# Designing a minibinder against YodB

The target is the HTH-type transcriptional regulator YodB from Actinomycetes.

Target sequence: MNAHSGSSCDRNNVYAAMCPCREMLDLLANKWSALILGALEEGPLRFGELKRKLEGVSPKVLSQTLKRLEEQDLLTRTVYAEVPARVDYELTDLGYGASVPLKGLRDWVEENVG

Starting minibinder, 86 residues: SRKLERLYRRILRIKRKYLRKLRKTKDLDAAVAYRREGIRKAFKVYQKIYAESKRIGDFEYERLAMKEFREFREESKAIVQKIAAQ

Predicted starting complex, target first:
Amino acid sequence: MNAHSGSSCDRNNVYAAMCPCREMLDLLANKWSALILGALEEGPLRFGELKRKLEGVSPKVLSQTLKRLEEQDLLTRTVYAEVPARVDYELTDLGYGASVPLKGLRDWVEENVG
Amino acid sequence: SRKLERLYRRILRIKRKYLRKLRKTKDLDAAVAYRREGIRKAFKVYQKIYAESKRIGDFEYERLAMKEFREFREESKAIVQKIAAQ
């Protein structure tokens, strides 16, 4: 029985339809995902701070996108004990890793539109 | 690389400075602000380390810097959480 080179799956390949990395690419290609990661580069923000910074986002879309990013371990929620409780969103290591190339995309867009 | 070593030392100085500020702070809003400022400054230095590491093709300092940045975020979060619980 002949297995192709690399036996099953050696590494991620974004051009392979079944590669799990396609799910990550799909998430990061979403406009709101890219903007959320950029907004959080300089430290944690509350939901309302994110909503104000991301002009035009609805609370529903923001909430859904934050949930997807959390599910992929790109950000986490930090709960601070006070009354009422304060909840901040912040990037994980993986989130900071992803934010570096996305800054290049945001910079390119800012430079090349208008 | 002397440039990478200088940048790495800068992350260590930022970590030390902002952990000290946080340990002296009792006000939650001030603590959150200090942590944000420390994260912002450390990440800007990390970005320079990443760019230089990519330019020379050597990522040893990049790995070390991300580790220090992670440790700063974790340690500073714990301090702020203690302040919030007071």

The site combines nonpolar surfaces with acidic side chains. Binder helix 2 runs from the target's E82 and R86, past its E42–P44 loop, to E41, Y96 and V100. Binder helix 3 meets the target's D93 and Y96 and continues over the strand residues E90, T78 and Y80.

All structures here are models, and every effect on binding comes from computation rather than measurement. Each candidate is compared with the parent sequence, the best design at that point.

## 1. R36K/F43K

With R36K/F43K, predicted binding is reduced. In binder helix 2, K36 preserves the arginine's hydrogen bond to the backbone of target P44 and its salt bridge to E49. Binder K43 still touches target E41 and Y96 but loses V100, while binder I39 leaves target P44. Replacing an aromatic ring with a charged chain is the likelier cost, though the mutations are not tested separately.

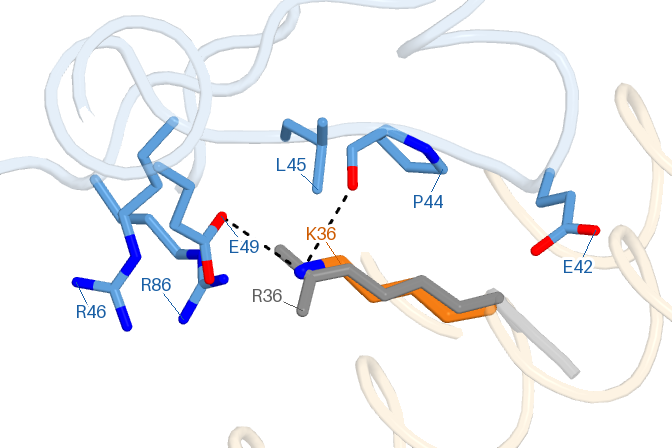
R36K near target P44, E49 and R86, with the old side chain gray, the new one orange and target residues blue. Only one of the repeated predictions is pictured each time, with dashes for its possible hydrogen bonds; the discussion ignores those that don't recur across predictions.

## 2. A84I

A84I is predicted to impair binding. At the end of binder helix 3, isoleucine touches target Y80 and A81 just as alanine does, and binder K77 gains a hydrogen bond to target T78. These contacts do not explain the decline.

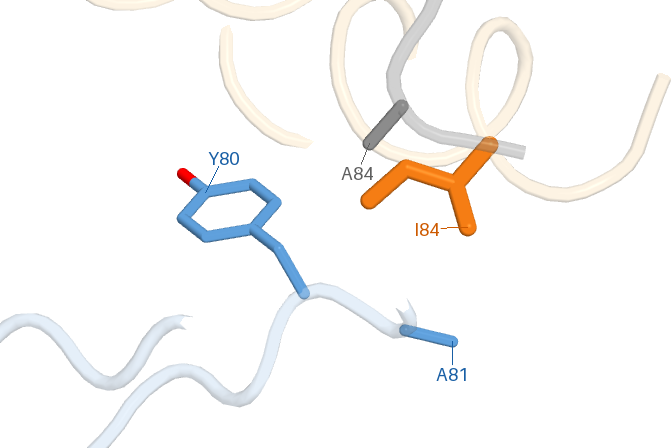
A84I beside target Y80 and A81.

## 3. R36T/Q81Y

R36T/Q81Y leaves predicted binding essentially unchanged and is not kept. The short binder T36 still touches target P44 but gives up the backbone hydrogen bond and the E49 salt bridge. Binder Y81 reaches target T78 as well as Y80, so a gain on one helix may offset a loss on the other.

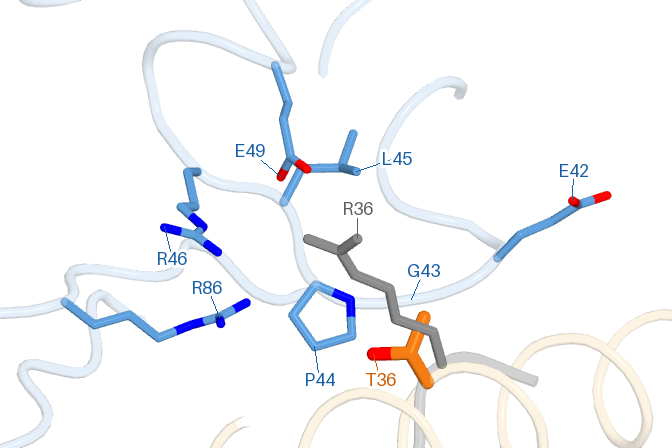
R36T with the target's E42–R46 stretch, E49 and R86.

## 4. V32L/Q47R

V32L/Q47R comes out ahead in the prediction and becomes the parent sequence. Both positions lie in binder helix 2. The longer L32 reaches target Y80 while retaining R86. Binder Q47 only grazes the target, whereas R47 forms a salt bridge with target E41 and lies against K103. Either addition could outweigh the loss of the salt bridge between binder R36 and target E49.

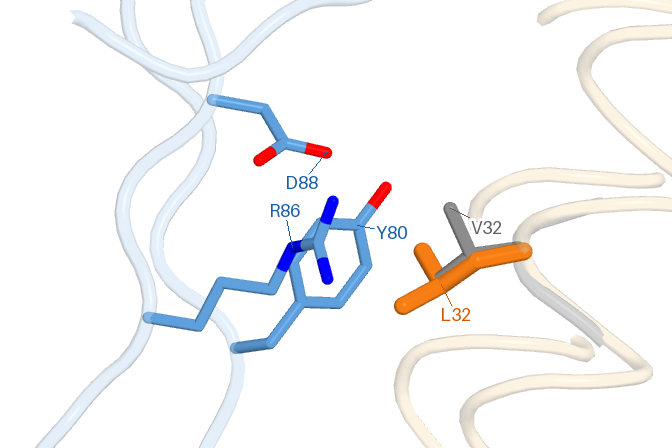
V32L among target Y80, R86 and D88.

## 5. R73I

The R73I candidate is expected to be a weaker binder. In binder helix 3, arginine pairs its charge with target D93 and rests against Y96. Isoleucine is neutral and shorter, and only brushes target E90 and Y96, suggesting that this position needs charge, reach or both.

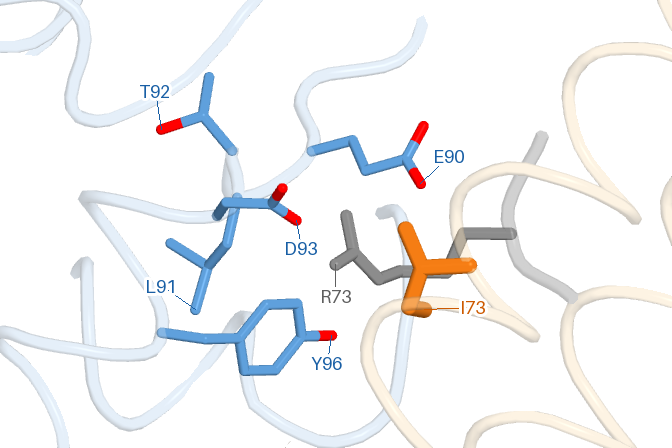
R73I facing target E90–D93 and Y96.

## 6. R35L/Y46L

R35L/Y46L is predicted to be harmful. In helix 2, binder L35 trades a salt bridge with target E90 for nonpolar contact with P44. Binder L46 loses the tyrosine's faint contact with target V100. The salt bridge seems the greater loss, but either mutation may contribute.

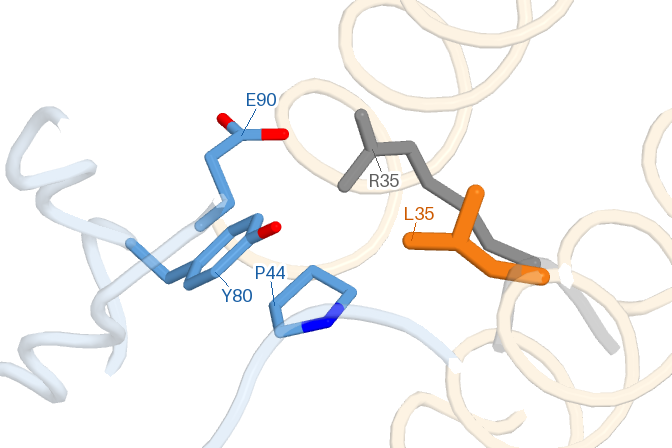
R35L near target P44, Y80 and E90.

## 7. R35K

R35K is predicted to be harmless but offers no clear gain, so arginine stays. Binder K35 maintains the salt bridge to target E90. Together with the preceding candidate, this suggests that positive charge matters here more than the exact side chain.

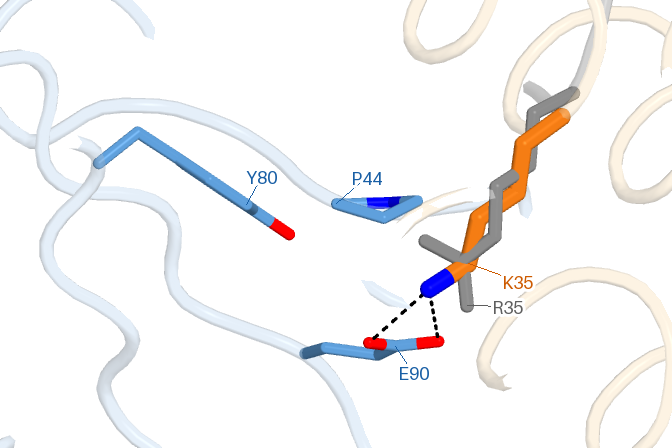
R35K near target P44, Y80 and E90.

## 8. E74I

Predicted binding is improved by E74I, which is carried forward. Neither side chain at this helix 3 position makes lasting contact with the target. Elsewhere, binder L28 gains target Y80 as binder Q81 loses it, and binder D29 pairs with target R86 while approaching the like-charged E82.

The same shifts accompany R35K without benefit, so they are an unconvincing explanation. Removing a negative charge may simply suit an acidic site.

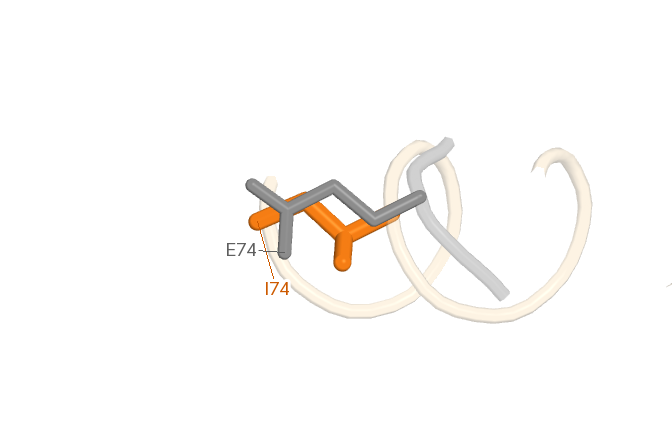
E74I, with no target residue close enough to be drawn.

## 9. L28Y/Q81W

L28Y/Q81W comes out far behind in the prediction. Binder W81 gains contact with target V79 and Y80, but across on helix 2, Y28 retains only target E82, and binder L32 also loses Y80. Binder R36 slips from target G43 and L45. The larger rings may crowd this end of the interface and displace helix 2.

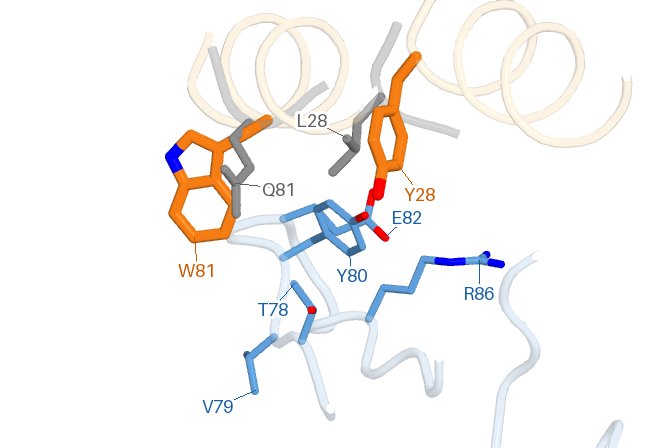
L28Y/Q81W around target T78, V79, Y80, E82 and R86.

## 10. M66F/V80A

M66F/V80A is predicted to improve binding, and both helix 3 mutations enter the parent sequence. Binder M66 has no persistent partner on the target, whereas F66 lies against target D93 and Y96. The smaller binder A80 still touches target Y80, and binder Q81 returns to that ring. Added aromatic packing is a plausible cause, though the alanine may also help the helix settle.

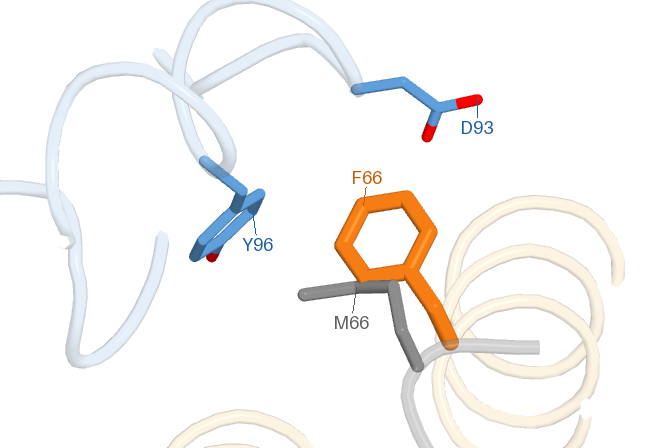
M66F beside target D93 and Y96.

## 11. L32Q/R35G

With L32Q/R35G, predicted binding is sharply reduced. Binder Q32 makes hydrogen bonds to target R86 and D88 but leaves Y80, and binder G35 forfeits the salt bridge to target E90. Glycine also tends to destabilize helices. The new hydrogen bonds apparently cannot repay these combined costs.

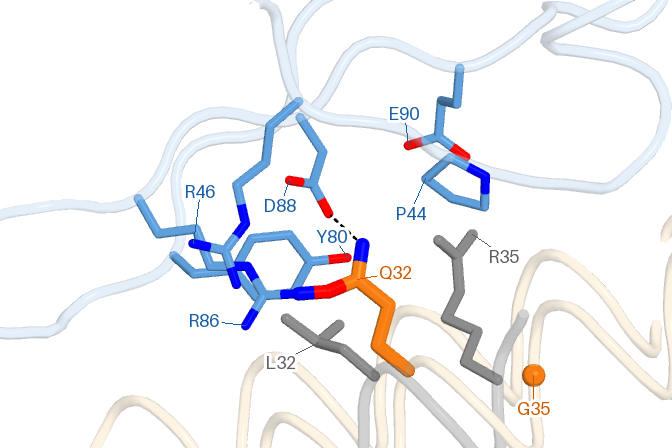
L32Q/R35G with target P44, R46, Y80, R86, D88 and E90.

## 12. L32N/R47Q

L32N/R47Q is expected to give a weaker binder. Binder N32 replaces nonpolar contact with target Y80 by a hydrogen bond, and restoring binder Q47 removes the salt bridge to target E41. Both features gained in candidate 4 disappear together, so their individual worth remains uncertain.

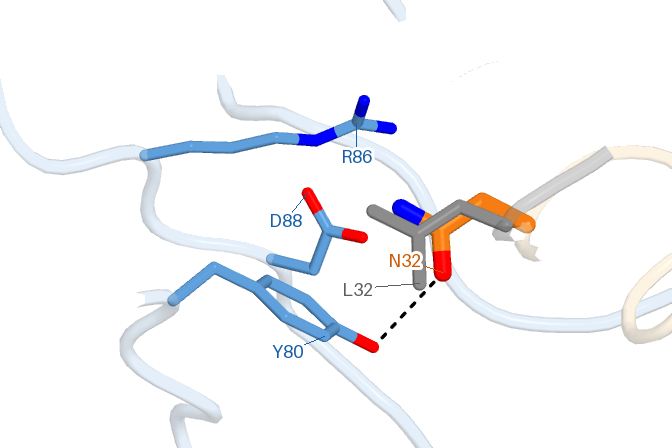
L32N among target Y80, R86 and D88.

## 13. R73L/Q81V

R73L/Q81V is predicted to impair binding. Binder L73 keeps contact with target Y96 but cannot pair with D93, and binder V81 only skims target Y80. As with R73I, the result suggests that a nonpolar side chain cannot replace the salt bridge.

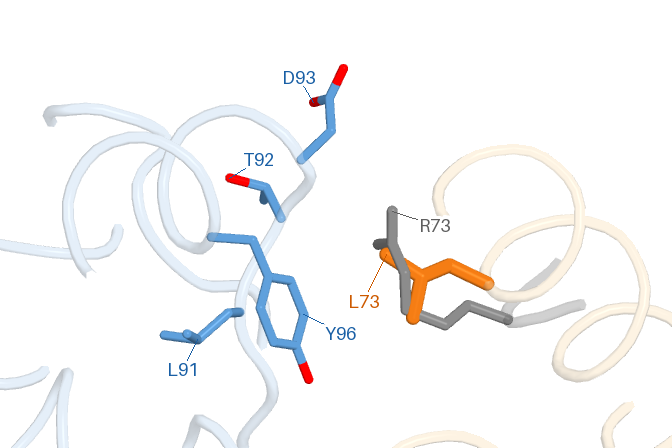
R73L facing target L91, T92, D93 and Y96.

## 14. L32W

L32W comes out behind in the prediction. The tryptophan touches target R86 but not Y80. Binder L28 also loses target Y80, and binder R36 no longer rests against target P44. The ring is probably too bulky to fit without disturbing its neighbours.

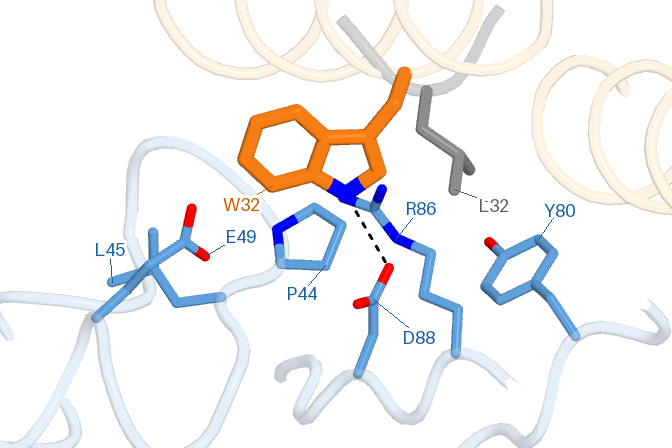
L32W with target P44, L45, E49, Y80, R86 and D88.

## 15. R70H/A84V

Predicted binding is about the same with R70H/A84V, and the parent sequence stays. In helix 3, binder H70 substitutes a hydrogen bond for the salt bridge to target D93. Binder V84 keeps target A81 but loses Y80. Unless their effects cancel, both mutations appear tolerated.

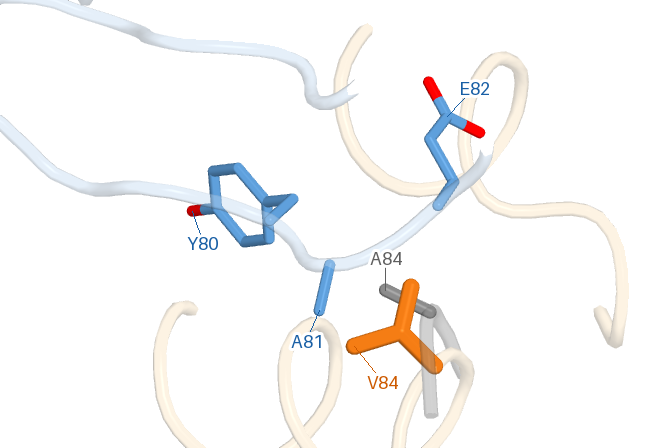
A84V beside target Y80, A81 and E82.

## 16. R70K

R70K makes little difference to predicted binding and is not adopted. Binder K70 preserves both the close contact and the salt bridge with target D93, as one might expect of another long, positive side chain.

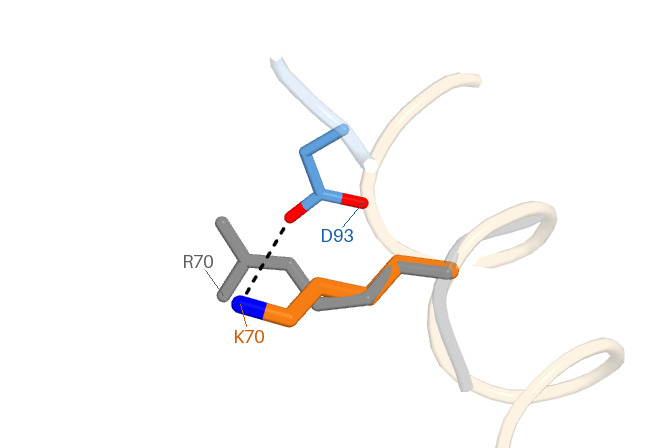
R70K beside target D93.

## 17. L28P/L32V

L28P/L32V is predicted to be harmful. Binder P28 loses target Y80 and scarcely reaches E82, while binder V32 retains target Y80 and R86. Proline lacks a backbone NH and may distort helix 2, although shortening binder L32 could also contribute.

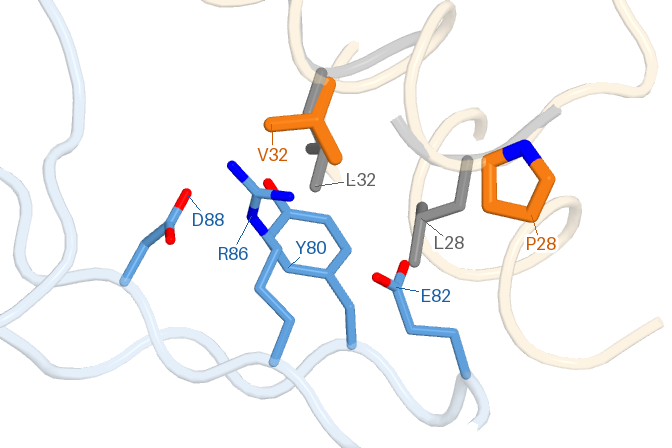
L28P/L32V near target Y80, E82, R86 and D88.

## The resulting design

The best design is candidate 10, which carries V32L/Q47R/M66F/E74I/V80A. It is expected to be a much stronger binder than the starting design, and its interface is modelled with confidence.

Final sequence: SRKLERLYRRILRIKRKYLRKLRKTKDLDAALAYRREGIRKAFKVYRKIYAESKRIGDFEYERLAFKEFREFRIESKAIAQKIAAQ

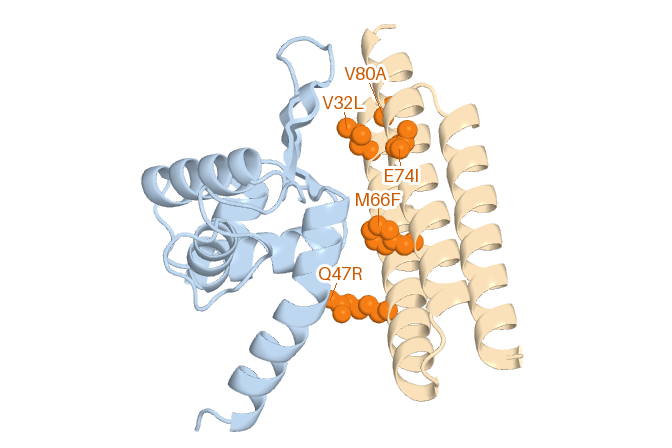
The final complex, with the target pale blue, the binder pale orange and side chains that differ from the start as orange spheres.

## What this target wants from a binder

The predictions favor positive side chains opposite the target's acids: binder R35 and K77 at target E90, binder R47 at target E41, and binder R73 at target D93. Lysine serves about as well at binder position 35. Position 70 appears more permissive, accepting lysine or a hydrogen-bonding histidine.

They also favor nonpolar contact around the target's tyrosines. Binder F43, F66 and F69 gather around target Y96, while the smaller binder L28, L32, A80 and A84 fit around target Y80. Between these patches, binder R36 and I39 cover the target's P44 loop. Away from direct contact, binder position 74 does better with isoleucine than glutamate.

On the binder, the predictions argue against nonpolar replacements for R73, tryptophan at 32 and isoleucine at 84. Paired mutations also warn, less conclusively, against uncharged residues at 35, polar residues at 32, lysine at 43, proline at 28, and large rings at 28 and 81 together.